# Design review: a nanobody against a DUF3568 family protein

This site on a DUF3568 family protein from Pseudomonadota poses a problem of mixed chemistry. A binder must cover a largely nonpolar loop while also meeting strands that carry tyrosines and a charged arginine. Every structure and outcome here is computed, and none rests on measurement.

Target sequence: MMRQVCNALLIASLTILTGCDPLSLTALGVGAGAGINHTVNGYTYHTFSEALPRVKQAALVALKRMSIKVESTEKNGVFETINAKSSGRSIELELEVISPKVTRLRSVARKNPFVMDSATAEEVIAQTRRALKG

Starting nanobody: QVQLVESGGGLVQAGGSLRLSCAASGLTVSNAHLGWFRQAPGKEREFVAAISVGGSTYYADSVKGRFTISRDNSKNTQYLQMNSLKPEDTAVYYCAAKDTTGYDPIYDKQYWGQGTQVTVSS

Predicted structure:
């Protein structure tokens, strides 16, 4: 029943969208999979509102900017995997088609089978986001 | 239940050698990543060495060239050969195993032994 009444007259038209902010909760809900890193056991997930080819190209730019050498790419159904190496690390990026314009990226960086480098994994995602903006 | 039991620790003079063993039960070492960590008093546990399922070996910079990890699948045991020991190698050494038989590596369980003391006197 209760709609937030911000004001009827001059203010109601535009300021409702900016001032009475269920937008931060709604944007959080709408962006729950998008725009937020989610890390489990050294694997960092980020969902992009972009098609897989565009996210993949941005990820390749990110790896180049970070001086991380791509060793291989593989395709398997809705997944594409980029394997890469940098001084003492192995990096694996897995891109999953969620829908035609939504791609999930999983980033992991390993010093060895037991020791993850989640900071590097997160930085790859951050640089991928930057490459998409540009 | 998975158990990892370390043995072979003890007191040794600087420059000496020790071989640590870690016998596994409830887990097959040929299906696992295997490793060693150590913890000195007042410090965080730190990585020492690992051998992957595929046989690749990894070493902390501080032990490269002095320590060698290996495994014997027929005895379900991993080993850490420690040569040219230094006082700074003094720590409790823990073996570790990461089971790779799971469906997705994100859920691979990691197991620890109880630790064995290594003391290197100058």
């Amino acid at each position: 029943m209760m709609r937030q009444v911000c004001n009827a007259l001059l203010i109601a038209s535009l300021t409702i969208l900016t001032g009475c902010d269920p937008l931060s909760l709604t944007a959080l809900g709408v962006g729950a999979g998008a725009g937020i890193n989610h890390t489990v056991n050294g694997y960092t997930y980020h969902t992009f509102s972009e098609a897989l080819p565009r996210v993949k190209q941005a990820a390749l730019v990110a790896l180049k900017r970070m001086s991380i050498k791509v060793e291989s790419t593989e395709k398997n159904g809705v997944f594409e995997t980029i394997n890469a190496k940098s001084s003492g690390r192995s990096i694996e990026l897995e891109l999953e088609v969620i829908s035609p314009k939504v791609t999930r990226l999983r980033s992991v960086a390993r010093k060895n089978p037991f020791v993850m480098d989640s900071a590097t994994a997160e930085e790859v995602i951050a640089q991928t986001r930057r490459a998409l903006k540009g | 239940q998975v158990q990892l039991v370390e043995s072979g620790g003890g007191l040794v003079q600087a420059g000496g050698s020790l071989r640590l063993s870690c016998a596994a039960s409830g887990l097959t070492v040929s299906n696992a990543h295997l490793g060693w960590f150590r913890q000195a008093p007042g410090k965080e546990r730190e990585f020492v060495a690992a051998i992957s399922v595929g046989g690749s070996t990894y070493y902390a910079d501080s032990v490269k060239g002095r320590f060698t990890i290996s495994r014997d699948n027929s005895k379900n045991t991993q080993y850490l050969q420690m040569n040219s020991l230094k006082p700074e190698d003094t720590a409790v050494y823990y073996c570790a195993a990461k089971d790779t038989t799971g469906y997705d590596p994100i859920y691979d369980k990691q197991y620890w032994g109880q630790g064995t003391q290594v003391t290197v006197s100058s």

Numbering is sequential along each chain, with no antibody scheme, and residues are the binder's unless marked as the target's. Each step edits the parent, the best design so far.

## 1. L34->P + D104->N + P105->R

L34 grazes target F114, D104 forms a salt bridge with target R106, and P105 brushes target Y43. Put simply, the edits are predicted to make this binder stick less tightly, so the parent stays.

The pose shifts and N104 has no steady contact. R105 reaches target Y45, F79 and E94 but sits near target R106. Trading attraction for repulsion there may outweigh the new contacts.

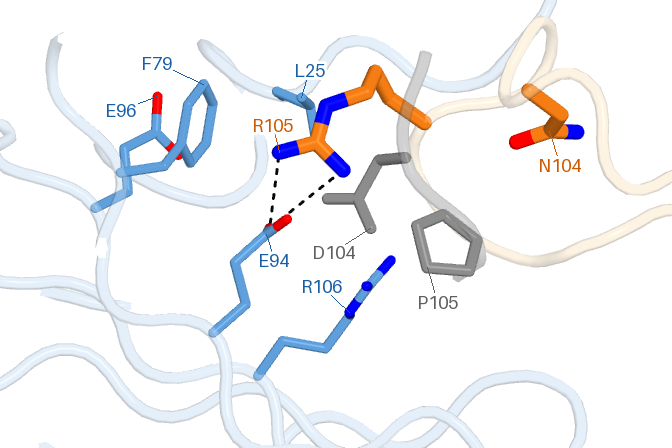
P105->R + D104->N with target L25, F79, E94, E96 and R106 in blue, old side chains in gray and new in orange, the parent overlaid on the new pose. Here and below, any dashes link polar atoms that lie close in one sampled model; the discussion ignores those that don't recur across predictions.

## 2. G35->S + K98->R

G35 in CDR1 skims target F114. K98 in CDR3 packs against that ring and hydrogen-bonds to the backbone of target P113. Relative to the parent, the pair is expected to be highly detrimental to binding and is dropped.

No reliable pose emerges. Both edits add bulk near target F114, so crowding is plausible.

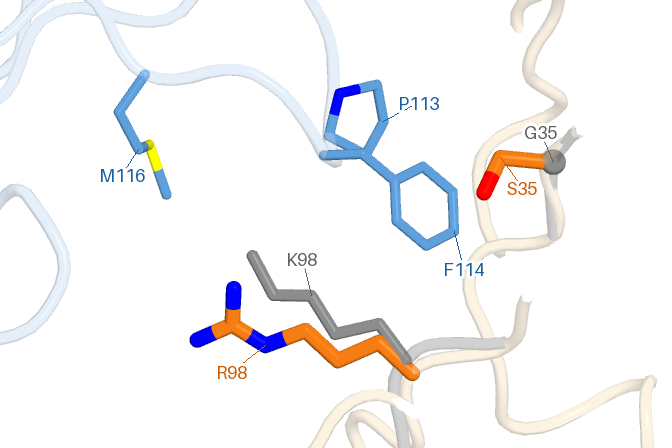
G35->S + K98->R overlaid on the parent's pose, with target P113, F114 and M116.

## 3. L34->S + A96->F + D104->Y

A96 in CDR3 rests against target F114, which L34 grazes, and D104 pairs with target R106. With these edits in place, predicted binding falls sharply, and the parent stands.

The variant cannot be placed confidently. A ring at 96 may crowd target F114, while tyrosine cannot supply the salt bridge.

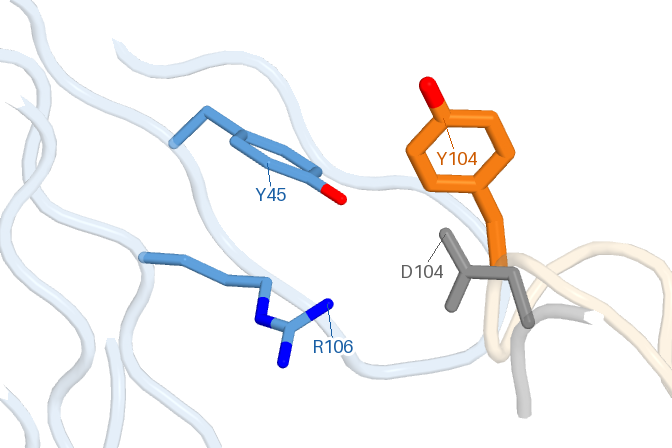
D104->Y overlaid on the parent's pose, with target Y45 and R106.

## 4. H33->M + A97->F

H33 in CDR1 lies against target P113 and F114, while A97 only brushes the latter. The pair is computed to be strongly unfavorable for binding and is discarded.

The binding geometry is uncertain. Methionine may fit the loop less well than a flat histidine, or F97 may disturb the base of CDR3.

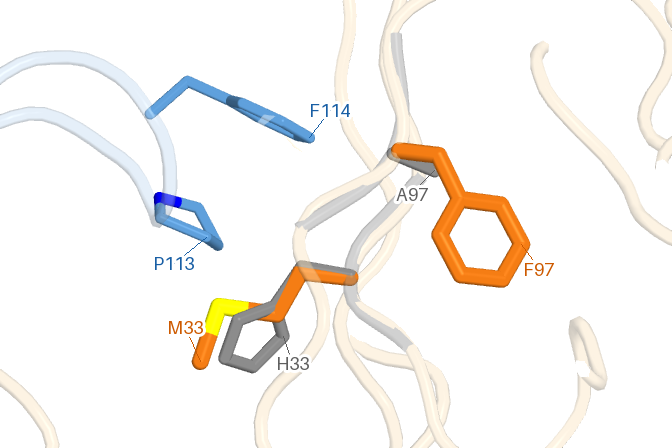
H33->M + A97->F overlaid on the parent's pose, with target P113 and F114.

## 5. L34->F + K98->N + I106->L

L34 borders target F114, and K98 holds target P113 and F114. I106 in CDR3 covers target V40, Y43 and Y45, its backbone hydrogen-bonding to target N41. The predicted verdict is greatly reduced binding, so the parent remains.

No dependable pose results. Asparagine may be too short to replace lysine, though its effect is not isolated.

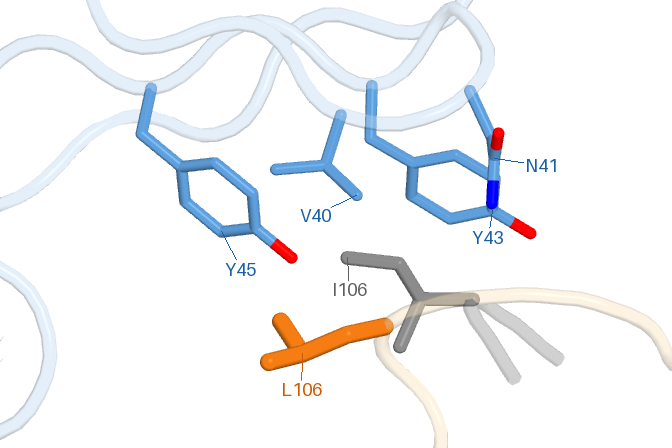
I106->L with target V40, N41, Y43 and Y45.

## 6. S52->Y + I106->V

S52 in CDR2 hardly meets target P113, while I106 spans target V40, Y43 and Y45. Binding-wise, the variant is predicted to be impaired and is not kept.

Y52 and A50 now pack against target P113. V106 keeps target V40, N41 and Y43 but loses target Y45, which may cost more than the added packing returns.

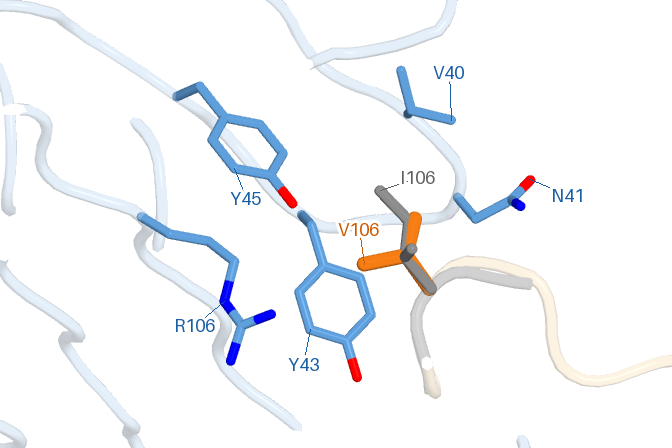
I106->V with target V40, N41, Y43, Y45 and R106, the parent overlaid on the new pose.

## 7. H33->Y + Y58->K + A97->K

H33 contacts target P113 and F114, Y58 in CDR2 covers target N112 and P113, and A97 skims target F114. In short, this binder is expected to stick far less tightly and is set aside.

Its placement is unresolved. Aromatic rings pack well against proline, so losing Y58 is one plausible cause.

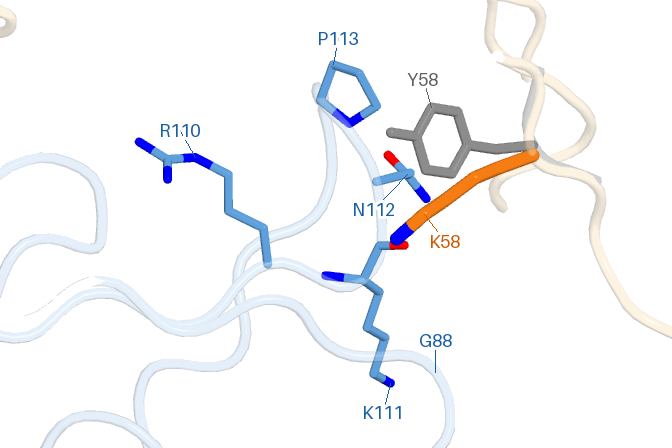
Y58->K overlaid on the parent's pose, with target G88, R110, K111, N112 and P113.

## 8. Y58->L + K98->S + I106->N

Y58 and K98 grip the target loop from N112 to F114, while I106 covers target V40, Y43 and Y45. The set is predicted to be very detrimental to binding, and the parent is retained.

There is no trustworthy pose to inspect. The edits may weaken the loop and strand contacts at once.

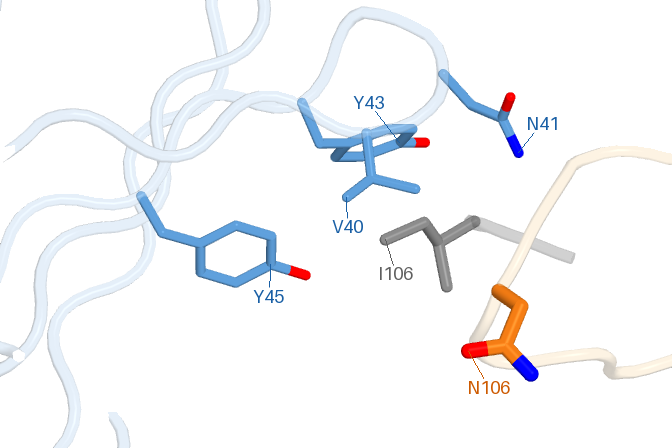
I106->N overlaid on the parent's pose, with target V40, N41, Y43 and Y45.

## 9. Y58->I + A96->S + P105->G

Y58 meets target N112 and P113, A96 meets target F114, and P105 grazes target Y43. With these edits, modelled binding drops steeply, so none is kept.

The pose is again uncertain. Serine brings a hydroxyl to a nonpolar contact, glycine may loosen CDR3, and the ring at 58 is gone. Any could contribute.

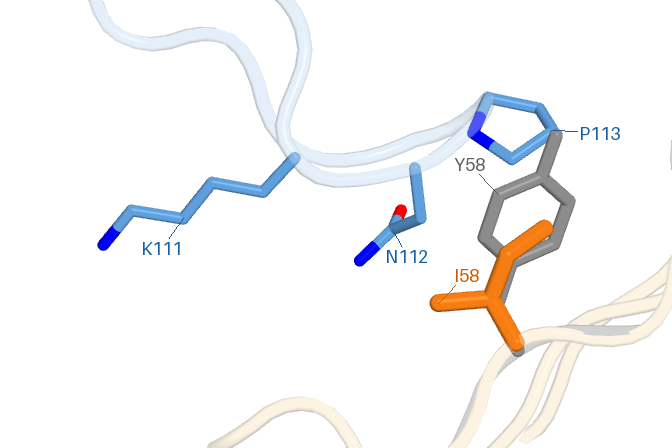
Y58->I overlaid on the parent's pose, with target K111, N112 and P113.

## 10. Y58->V + A97->L

Y58 lies across target N112 and P113, and A97 lightly touches target F114. The pair is predicted to be unfavorable for binding, leaving the parent in place.

V58 scarcely reaches the tyrosine's partners, L97 remains marginal, and framework F47 loses target V115. Although A50 gains target P113, thinner coverage of the loop probably explains the decline.

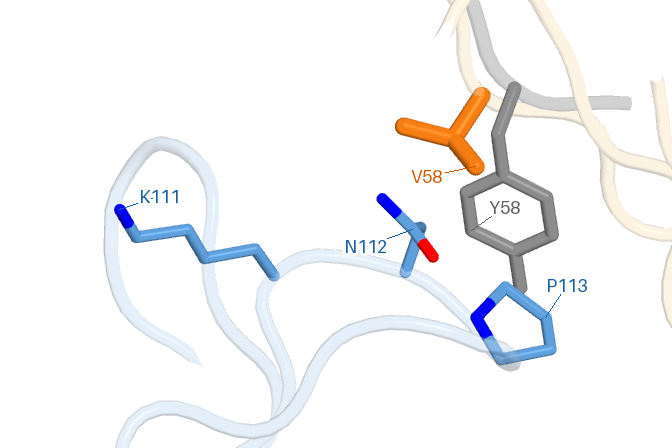
Y58->V with target K111, N112 and P113.

## 11. V29->I + I106->A

V29 in CDR1 has no steady target contact, while I106 covers target V40, Y43 and Y45. The computed verdict is improved binding, and this variant becomes the parent.

A106 keeps both tyrosines and the backbone hydrogen bond to target N41, while Y107 takes over target V40. The small side chain may let its neighbor settle in. I29 makes no steady contact but could help indirectly.

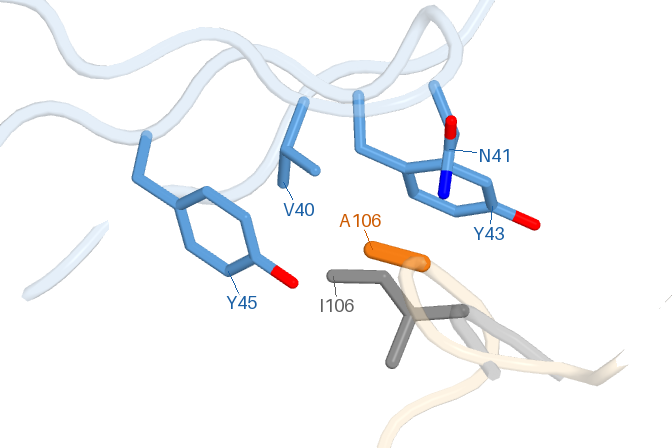
I106->A with target V40, N41, Y43 and Y45.

## 12. L34->I + A96->V + Y103->R

L34 grazes target F114, A96 packs against it, and Y103 in CDR3 has no lasting target partner. In predicted binding, the variant is improved, and all three edits carry forward.

I34, V96 and R103 repeat the old contact pattern, so contacts do not explain the gain. Valine may fit more snugly beside target F114.

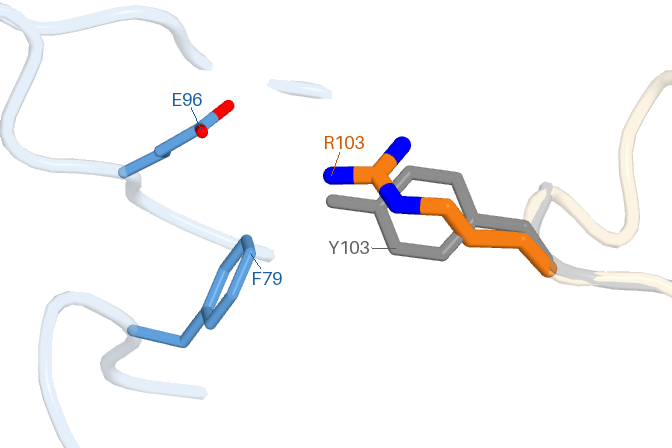
Y103->R with target F79 and E96.

## 13. Y107->S + Q110->K

In CDR3, Y107 covers target V40 and Q110 flanks target F114. Put simply, the pair is modelled to make the binder stick much less tightly, and the parent stays.

S107 loses target V40 and only brushes target N41, while K110 still meets target F114. Lost aromatic packing is a likely cause, though the new charge may also matter.

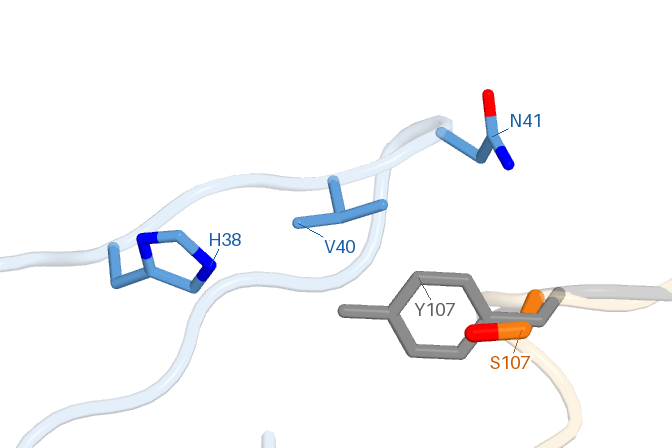
Y107->S with target H38, V40 and N41.

## 14. A50->L + Y58->K + R103->G

A50 in CDR2 touches target F114, Y58 covers target N112 and P113, and R103 has no steady contact. Against the parent, the set is expected to be severely detrimental to binding and is dropped.

L50 adds target N112, and K58 hydrogen-bonds to the backbone of target K111. However, the pose shifts: F47 loses target N112 and V115, and D104 loses a hydrogen bond that the parent makes to target Y45. Extra bulk at 50 or the missing ring at 58 may displace the binder.

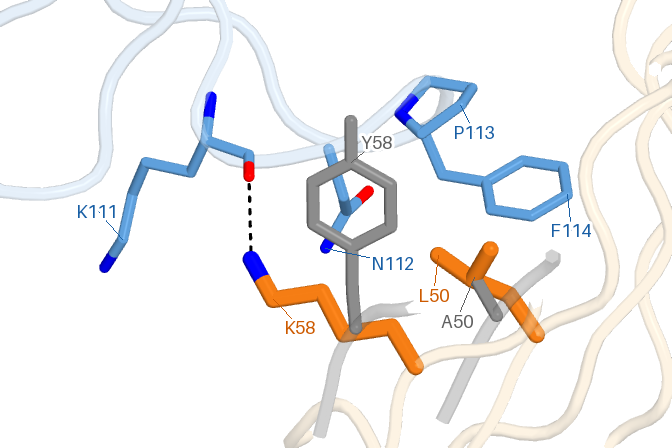
A50->L + Y58->K with target K111, N112, P113 and F114.

## 15. A50->H + A97->I

A50 sits against target F114, which A97 just skims. The pair is predicted to be highly unfavorable for binding, so the parent stands.

H50 meets target P113 and F114, while I97 stays peripheral. The binder shifts, pulling F47 off target V115 and Y58 off target N112 and P113. This again suggests limited room at 50.

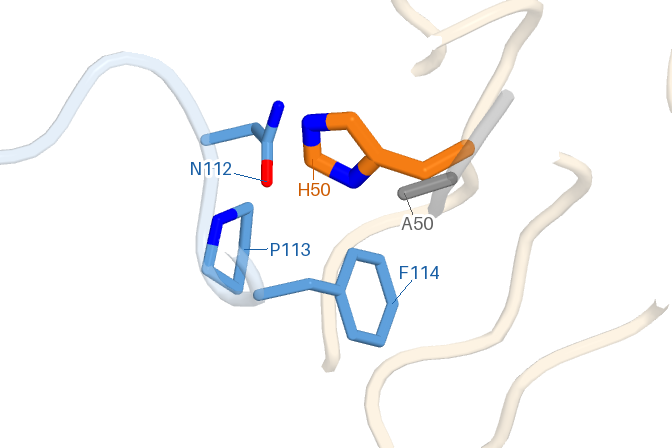
A50->H with target N112, P113 and F114.

## 16. I34->L + V96->Y + D104->A

I34 grazes target F114, V96 packs against it, and D104 bonds to target Y45 and R106. The modelled verdict is much reduced binding, and the edits are discarded.

No credible pose is found. Tyrosine may overfill the space at 96, and alanine can make neither polar contact at 104.

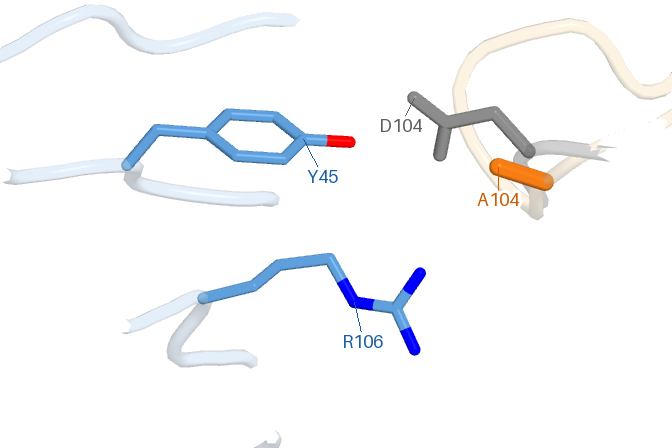
D104->A overlaid on the parent's pose, with target Y45 and R106.

## What the target wants from a binder

The best design comes from step 12 and carries V29->I + L34->I + A96->V + Y103->R + I106->A. Its predicted binding is far better than the starting nanobody's, with moderate confidence in the interface.

Final sequence: QVQLVESGGGLVQAGGSLRLSCAASGLTISNAHIGWFRQAPGKEREFVAAISVGGSTYYADSVKGRFTISRDNSKNTQYLQMNSLKPEDTAVYYCVAKDTTGRDPAYDKQYWGQGTQVTVSS

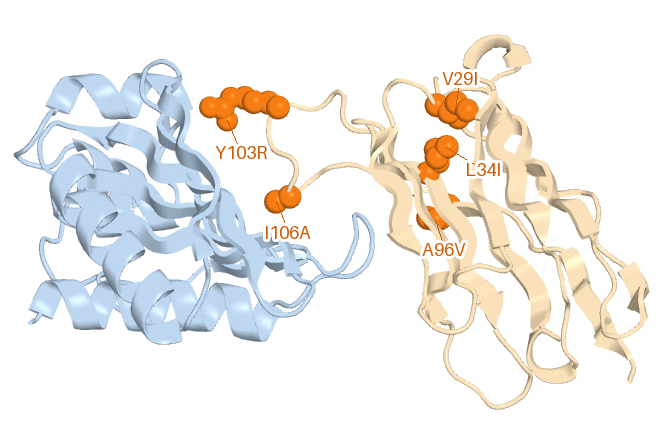
The final complex, with the target pale blue, the binder pale orange and side chains that differ from the start as orange spheres.

The predictions favor enclosing target F114 with H33, F37, A50, V96, K98 and Q110, while aromatic F47 and Y58 cover the neighboring loop. Position 50 appears to suit a small side chain, 96 a compact nonpolar one, and 98 a lysine that reaches the backbone of target P113.

Along the strands, they favor an acid at 104 for target R106 and Y45, proline at 105 against target Y43 and R106, alanine at 106 against both target tyrosines, and a ring at 107 over target V40.

Because every edit comes with others, these preferences are inferences. The predictions argue against bulk at 50 or 97, rings at 96, replacing K98, neutralizing D104, and removing the tyrosine at 58 or 107.